# Fitting an antibody to a DUF985 protein

How does an antibody hold a surface where greasy and charged side chains sit side by side? That is the problem at this site on a DUF985 domain-containing protein from Ignavibacteriota. Its strands, loops and helices offer aromatic rings to cover, carboxylates to pair and backbone groups that need hydrogen-bond partners.

Here is the target: MKAEDWKKKLDLTPHPEGGYFKEVYRSNDFIKREGLPERYKSSRVFGTSIYFLLEGNQFSTFHKLESDETWHFYDGCSITIHMINQNGDYSFVRLGKSDDENEVLQFTIPRNTWFAAAPDNSESFSLVGCSVYPGFDFEDFKMGNQKELTEFFPQHQSLIKKFTKG

And here is our starting antibody Fv: VH: QVQLQQSGPELVRPGVSVKISCKGSGYSFKGSLMHWVKQSHAKSLEWIGVFLVVHDIINYNQKFKGRATMTVDKSSSTAYMELARLTSEDSAIYYCARAKMTAIHSDAMDYWGQGTSVTVSS VL: DIVLTQSPASLAVSLGQRATISCRASESVRWMDYELLNWFQQKPGQPPKLLISAASKLASGVPARFIGSGSGTDFSLNIHPVEEDDTAMYFCQQSKRTPYTFGGGTKLEIK

A model of the two together, with the target as the first chain:
């Protein structure tokens, strides 16, 4: 299947960070603010899940969540997640079919990690699932600004320029 | 079989630049990282930087930032490291070393080039 | 920068005995569940050769008599039994934080 076939089949729409998504699960139960770690400002649902698709010429812009997020590989070419932790340490993970390229089928990005992602083949696409616990809320989301991130992590200027919109 | 073939020895004057090549074969160049490492006469090893080929991501050791320039030619599976404004302190053996892109971010430098001797003499 | 201190700087070991080389990091080299500490062997006139990755994972083609262990900040390489061919320099190296760094090296001689 091509990227356009998946967009139609899954009813995907543009995402602010880049690419296309559809939320397919949001729990009906919530945790009151008092039962959550102090970093959360209000209640949260137990969890959320989305489909997320990047075309080969697109990337997920550097962003950060106050919650853990698990990515599951579904289809297309392998996708690389680039990470900068709160201490400024760089790491990466390659999602894809595991046998031939030392790729993993899923990976959980820890909270307070700046991360970006792009398909490994510019002429292809990557389709993944993303789940957040507790569930996604824009209060927990911060989009990376190129100037601010470069000032904060000057050692990662090349990476930041590549995966921010300026 | 993985092989990394580096360009030959360089004898240069202070103040000029040198550009070292490293041709990889026997593996997926795009699915790899290429490191550059300096080994001085005192046998100490210094990491210069790494090039993540798939997305053209470059990390330099700050000590070499502004003097070292790493590039790749994906069509020929060749990496280059250019070091500018050479002094006698830059006389060393320079290695390229690849690592595979794996689930582990910093997979080890498992294959090394034969090394390129650079001598800076006045 | 993460400083790696190796000890001893040199050692001489009888054929068939055990050699132990330690590497102490100035801060933890642990990333998630991985210890990002590697060991290299370097013989005269040759490039470094990977022996151990991720503190304890034996590299392809390396004999099982090379054993890496440790966690956090304290690591060791054990060679048992030591063979004539093991005369070399040995380096630890961390990949947790850029700039990646090497230990100062340990010279092993067979007496």
């Amino acid at each position: 299947m091509k990227a356009e076939d998946w967009k139609k089949k899954l009813d995907l729409t543009p995402h602010p960070e880049g690419g296309y998504f559809k939320e397919v699960y949001r729990s009906n139960d919530f945790i009151k603010r008092e039962g959550l770690p102090e970093r959360y400002k209000s209640s949260r649902v137990f969890g959320t899940s989305i489909y997320f698709l990047l075309e080969g010429n697109q990337f997920s812009t550097f962003h950060k969540l106050e919650s853990d997020e698990t990515w599951h590989f579904y289809d297309g070419c392998s996708i690389t997640i680039h990470m900068i932790n709160q201490n400024g340490d760089y790491s990466f993970v390659r999602l894809g079919k595991s046998d031939d390229e030392n790729e993993v089928l899923q990976f959980t990005i820890p909270r307070n990690t700046w991360f970006a992602a792009a398909p490994d083949n510019s002429e292809s696409f990557s389709l993944v699932g993303c789940s957040v616990y507790p569930g996604f809320d824009f209060e927990d989301f911060k989009m990376g600004n190129q100037k601010e991130l470069t000032e904060f992590f000057p050692q990662h200027q090349s990476l930041i320029k590549k995966f921010t919109k300026g | 079989q993985v092989q990394l073939q580096q360009s030959g020895p360089e004898l240069v004057r202070p103040g000029v630049s040198v550009k070292i090549s490293c041709k990889g074969s026997g593996y997926s160049f795009k699915g790899s990282l290429m490191h550059w490492v300096k080994q001085s006469h005192a046998k100490s090893l210094e990491w210069i930087g790494v090039f993540l080929v798939v997305h053209d991501i470059i990390n330099y050791n700050q000590k070499f930032k502004g003097r070292a320039t790493m590039t790749v030619d994906k069509s020929s599976s060749t990496a280059y490291m250019e070091l500018a404004r050479l002094t006698s302190e830059d006389s060393a053996i320079y290695y390229c070393a690849r690592a595979k892109m794996t689930a582990i971010h910093s997979d080890a430098m498992d294959y090394w080039g034969q090394g390129t001797s650079v001598t800076v003499s006045s | 920068d993460i400083v790696l201190t190796q000890s001893p700087a040199s050692l001489a070991v009888s054929l068939g005995q055990r050699a132990t080389i330690s590497c102490r990091a100035s801060e933890s080299v642990r990333w998630m569940d991985y210890e990002l500490l590697n060991w290299f062997q370097q013989k005269p006139g040759q490039p470094p050769k990977l022996l151990i990755s991720a503190a304890s994972k034996l590299a392809s083609g390396v004999p099982a008599r090379f054993i890496g262990s440790g966690s956090g900040t304290d690591f060791s390489l054990n060679i048992h039994p030591v063979e004539e061919d093991d005369t070399a320099m040995y380096f630890c190296q961390q990949s947790k934080r850029t700039p990646y760094t090497f230990g100062g090296g340990t010279k092993l001689e067979i007496k």

Every structure and outcome we discuss is computed, so binding is a model's prediction rather than a measurement. Antibody residues are marked heavy or light, and numbering runs sequentially along each chain. Each design is built on the running best and compared with it.

## 1. Heavy 54 and 55

We begin with heavy p.Val54Leu and p.His55Lys, and predicted affinity falls sharply. In the starting antibody, heavy Val54 rests against target Asp120. Heavy His55 fits against target Ala118 and Phe163 and hydrogen-bonds to His82 and the Pro119 backbone. A flexible lysine may be a poor substitute for that compact ring, but the new complex cannot be modelled reliably, so we cannot see what gives way.

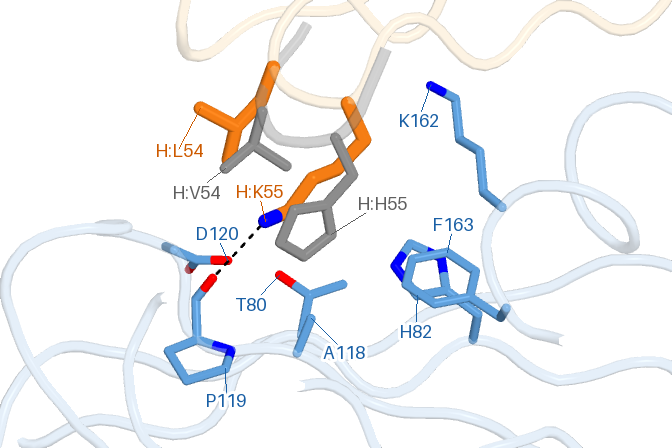
Heavy p.Val54Leu and p.His55Lys near target His82, Asp120 and Phe163, with old side chains gray, new ones orange and target residues blue. These views use one predicted model apiece and draw its polar contacts as dashes; only those that persist from model to model count as bonds in the text.

## 2. Heavy 103 and light 97

With heavy p.Ala103Val and light p.Arg97Asn, the design scores far below the start. Heavy Ala103 makes a backbone hydrogen bond with target Asn102 and touches Val104; valine instead lies against target Val93. Meanwhile, neutral asparagine gives up the arginine's salt bridge to target Asp89. Either loss could matter.

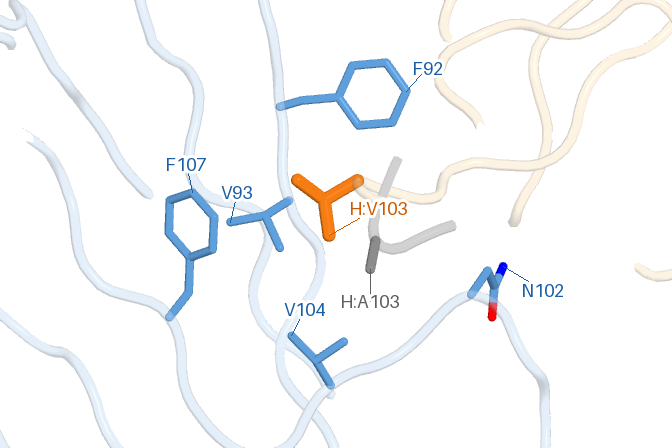
Heavy p.Ala103Val beside target Val93, Asn102 and Val104.

## 3. Heavy 52 and 57, light 96

Next come heavy p.Leu52Phe and p.Ile57Asn with light p.Lys96Asn, and predicted affinity decreases steeply. The phenylalanine reaches target Tyr90 and Phe92, which leucine only grazes. But heavy 57 turns polar beside target Leu159, and light 96 loses its salt bridge to target Asp89. The antibody shifts position, and heavy His55 loses its hydrogen bond to target His82.

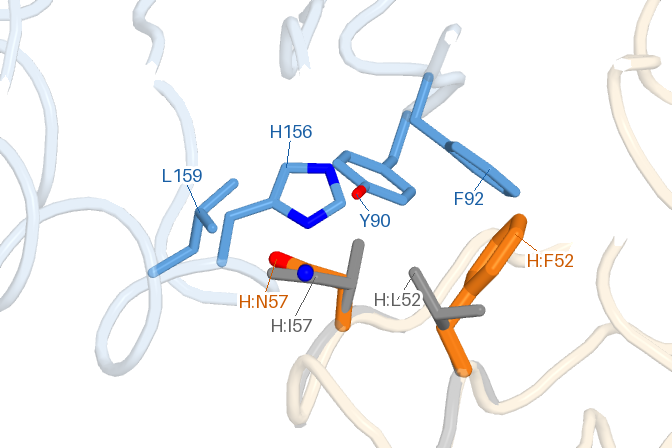
Heavy p.Ile57Asn and p.Leu52Phe near target Tyr90, Phe92 and Leu159, with the old binder laid onto the new pose.

## 4. Heavy 57 and 102

Heavy p.Ile57Phe with p.Thr102Ile is predicted to bind much worse. Heavy Ile57 originally nestles against target Leu159 and Lys162, while heavy Thr102 hardly reaches the surface. Both replacements add bulk, so crowding is conceivable, but no trustworthy arrangement emerges to check that idea.

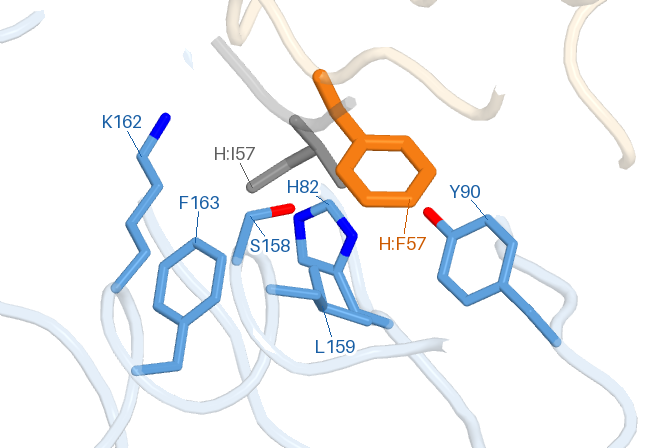
Heavy p.Ile57Phe near target Leu159, Lys162 and Phe163.

## 5. Heavy 31, 59 and 105

Now take heavy p.Gly31Glu, p.Asn59Ser and p.His105Phe: predicted affinity is essentially unchanged. The glutamate forms a salt bridge with target Arg94, which glycine scarcely touches. The shorter serine loses asparagine's hydrogen bond to target His156, and phenylalanine lies on target Ser91 just as histidine does. Gain and loss may cancel, and the start remains the running best.

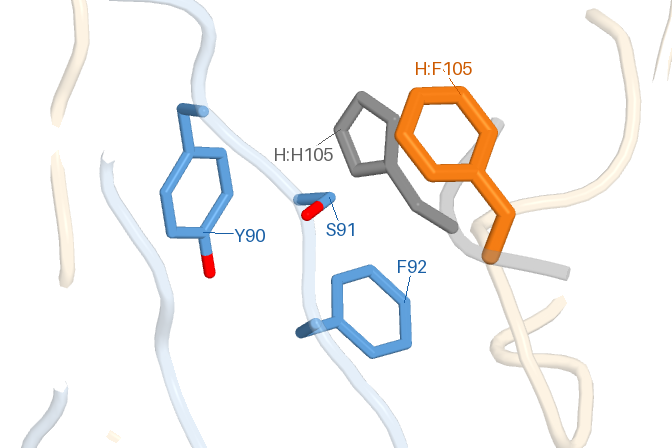
Heavy p.His105Phe beside target Tyr90, Ser91 and Phe92.

## 6. Heavy 31 and 105

With heavy p.Gly31Leu and p.His105Ser, predicted affinity rises. Leucine gives heavy 31 a side chain to lay against target Arg94. Serine keeps the contact with target Ser91 and adds hydrogen bonds to the Phe92 backbone, including one from its own backbone. A small side chain plausibly lets CDR-H3 approach the strand closely, although we cannot separate the two replacements. Both enter the running best.

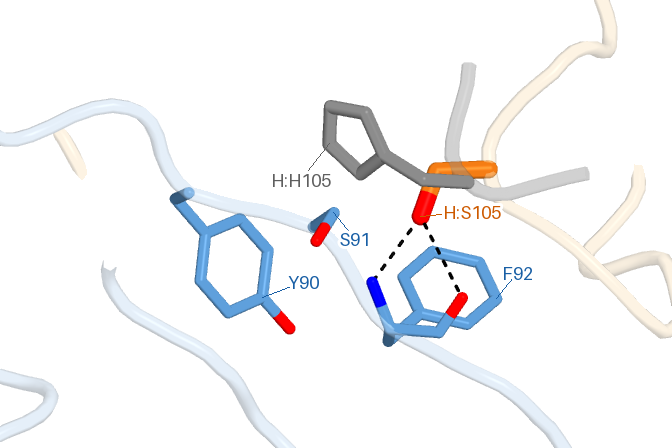
Heavy p.His105Ser beside target Tyr90, Ser91 and Phe92.

## 7. Heavy 30 and 107, light 32

Heavy p.Lys30Arg and p.Asp107Asn, together with light p.Met32Leu, score above the running best. Arginine keeps lysine's hydrogen bond to the target Asp120 backbone, and leucine takes methionine's place on target Phe107. Heavy 107 has no lasting contact in either form. Elsewhere, heavy Leu31 leaves target Arg94 and heavy His55 loses hydrogen bonds, so the contacts do not explain the gain. We carry all three forward.

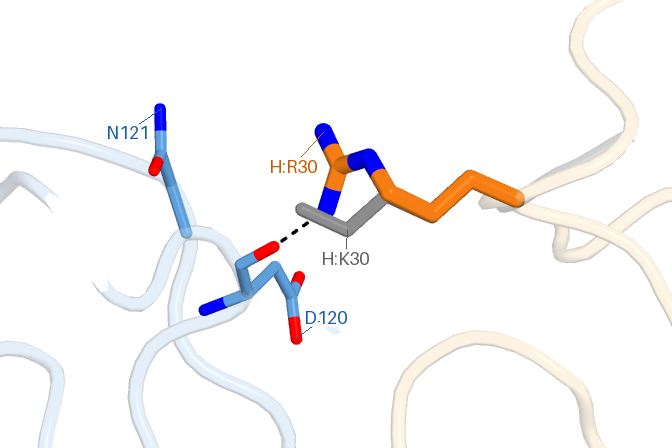
Heavy p.Lys30Arg near target Asp120 and Asn121.

## 8. Heavy 103, light 31 and 97

Combine heavy p.Ala103Pro with light p.Trp31Leu and p.Arg97Glu, and predicted affinity falls a long way. By now heavy Ala103 makes backbone hydrogen bonds with target Arg94, Glu101 and Asn102. Proline, which has no amide hydrogen, keeps none, and the bonds from heavy Ser105 go too. Light 31 moves from target Ser91 to Asp89, while light Glu97 faces that aspartate with a like charge in place of a salt bridge.

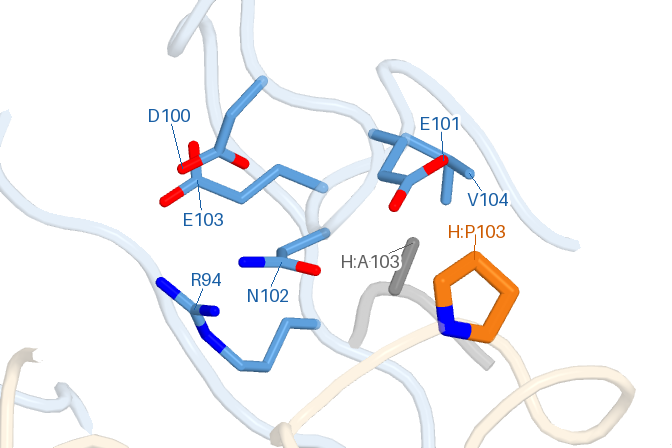
Heavy p.Ala103Pro near target Arg94, Glu101 and Asn102.

## 9. Heavy 105 and light 96

The pair heavy p.Ser105Ile and light p.Lys96Tyr scores well below the running best. Isoleucine loses serine's hold on target Ser91 and Phe92, perhaps because a branched side chain fits badly so near the strand. Tyrosine still reaches target Asp89, but with a neutral hydrogen bond where lysine makes a salt bridge.

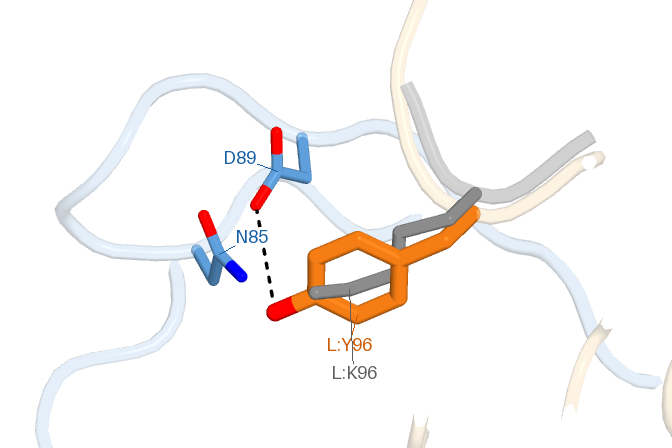
Light p.Lys96Tyr near target Asn85 and Asp89.

## 10. Heavy 52, 57 and 102

For heavy p.Leu52Met, p.Ile57Gln and p.Thr102Val, predicted affinity decreases greatly. Methionine keeps target Phe92 and adds His82, and valine settles against target Asn102. Glutamine, however, retains only target Leu159 from the His82, Leu159 and Phe163 patch that isoleucine covers. Neighbouring heavy Ile58 also loses its backbone bond to target Ser158. With designs 3 and 4, this suggests that heavy 57 suits a medium-sized aliphatic residue, though it never changes alone.

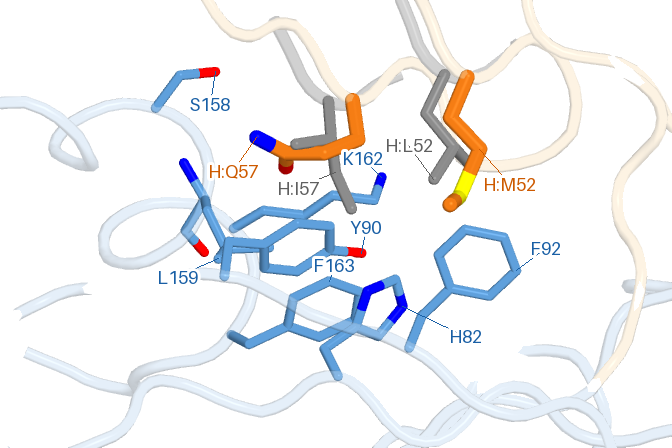
Heavy p.Ile57Gln and p.Leu52Met near target His82, Phe92, Leu159 and Phe163.

## 11. Heavy 33 and 102, light 97

Heavy p.Leu33Phe and p.Thr102Ser with light p.Arg97Tyr are predicted to bind far worse. Heavy 33 stays on target Phe92, though heavy Leu52 loses that ring, and heavy 102 remains peripheral. Tyrosine touches target Asp89 without arginine's charge, and the salt bridge from light Lys96 disappears as well. Leaving that carboxylate unpaired is a plausible cost.

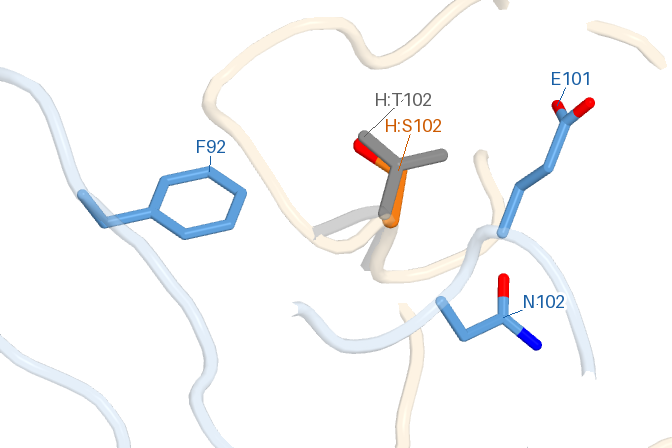
Heavy p.Thr102Ser near target Phe92, Glu101 and Asn102.

## 12. Heavy 101, 104 and 105

With heavy p.Met101Asp, p.Ile104Asn and p.Ser105Val, predicted affinity falls steeply. Methionine spans target Thr80, Phe92 and Arg94, whereas the short, charged aspartate hardly makes contact. Asparagine loses isoleucine's contact with target Val93, and valine loses serine's bonds to target Phe92. Heavy Ala103 sheds backbone bonds too, so much of CDR-H3 appears to let go.

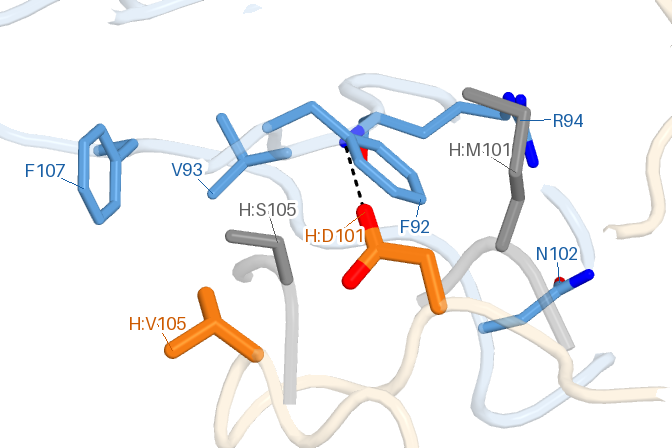
Heavy p.Met101Asp and p.Ser105Val near target Phe92, Val93 and Arg94, with the old binder laid onto the new pose.

## 13. Heavy 58, 104 and 106

We turn to heavy p.Ile58Leu, p.Ile104Tyr and p.Ser106Thr, and predicted affinity increases. Leucine preserves the backbone bond to target Ser158 and now also leans against it. Where heavy Ile104 touches only target Val93, tyrosine covers Val93, Val104 and Phe107. Heavy 106 stays clear of the target. Broader hydrophobic coverage is a reasonable explanation, though no replacement is isolated. This design becomes the running best.

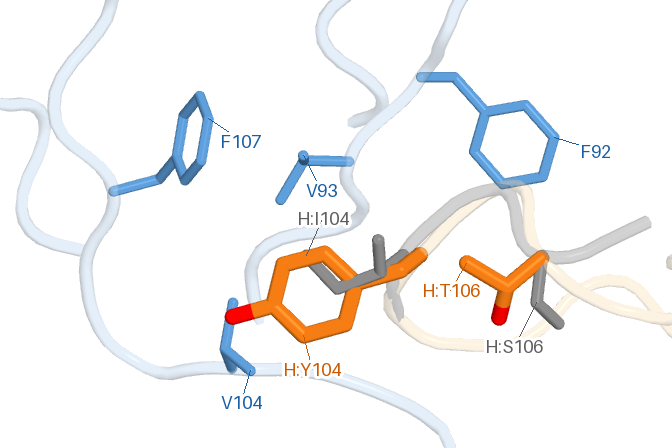
Heavy p.Ile104Tyr and p.Ser106Thr near target Val93, Val104 and Phe107.

## 14. Heavy 33 and 58

Heavy p.Leu33Glu with p.Leu58His scores about level with the running best. Glutamate gives up most of leucine's contact with target Phe92, while histidine keeps the contacts with target Ser158 and adds a hydrogen bond. The effects may offset each other, or both may be small. Neither replacement is kept.

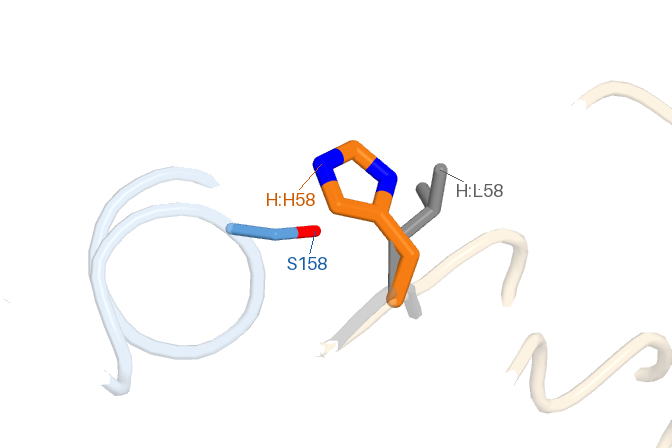
Heavy p.Leu58His beside target Ser158.

## 15. Heavy 55 and light 31

With heavy p.His55Tyr and light p.Trp31Phe, predicted affinity decreases. Tyrosine keeps histidine's contacts with target Asp120 and Phe163 and reaches further, to Thr80, His82, Pro119 and Lys162. Yet heavy Leu33 and Leu52 lose target Phe92, and heavy Val54 loses target Asp120. The smaller ring at light 31 keeps target Ser91 but drops Val93. Gains at one position may come at the expense of its neighbours.

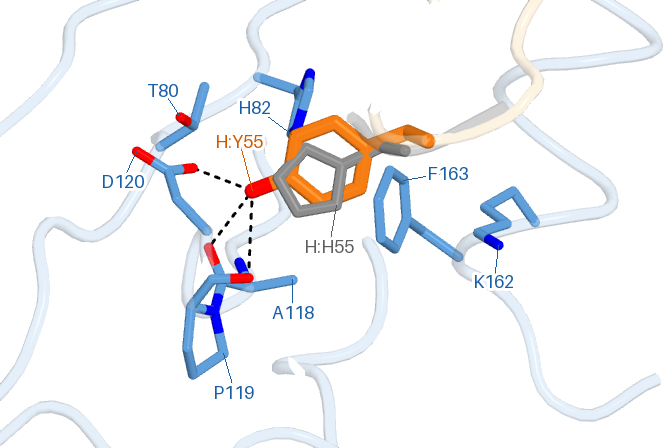
Heavy p.His55Tyr near target His82, Asp120, Lys162 and Phe163.

## What this target wants

Design 13 is the best overall, with a confidently modelled interface and predicted binding far better than the start. It carries heavy p.Lys30Arg, p.Gly31Leu, p.Ile58Leu, p.Ile104Tyr, p.His105Ser, p.Ser106Thr and p.Asp107Asn, plus light p.Met32Leu.

Its sequence is: VH: QVQLQQSGPELVRPGVSVKISCKGSGYSFRLSLMHWVKQSHAKSLEWIGVFLVVHDILNYNQKFKGRATMTVDKSSSTAYMELARLTSEDSAIYYCARAKMTAYSTNAMDYWGQGTSVTVSS VL: DIVLTQSPASLAVSLGQRATISCRASESVRWLDYELLNWFQQKPGQPPKLLISAASKLASGVPARFIGSGSGTDFSLNIHPVEEDDTAMYFCQQSKRTPYTFGGGTKLEIK

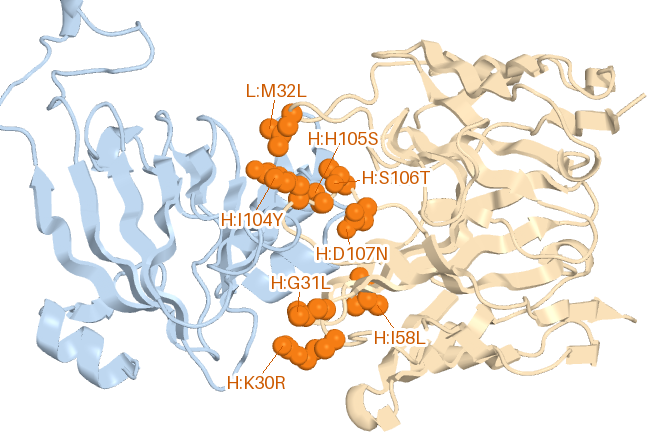
The whole final complex, with the target pale blue, the binder pale orange and side chains that differ from the start as orange spheres.

Because replacements always come in groups, our lessons about single positions are inferences. The predictions favor a CDR-H3 that bonds to the target's backbone, through a small alanine at heavy 103 and serine at heavy 105. They also favor hydrophobic cover: heavy Met101 and Leu52 on target Phe92, and heavy Tyr104, light Trp31 and light Leu32 around target Val93 and Phe107.

In CDR-H2, they favor compact heavy His55 by target Asp120 and Phe163, and aliphatic heavy Ile57 against target His82, Leu159 and Phe163. Opposite target Asp89, they favor positive charge at both light 96 and 97. Heavy 33 and 58 appear more tolerant.

The predictions argue against proline or valine at heavy 103, isoleucine or valine at heavy 105, and short polar residues at heavy 101 and 104. Likewise, avoid lysine or tyrosine at heavy 55, amides or phenylalanine at heavy 57, and neutral or acidic replacements for the two light-chain charges facing target Asp89.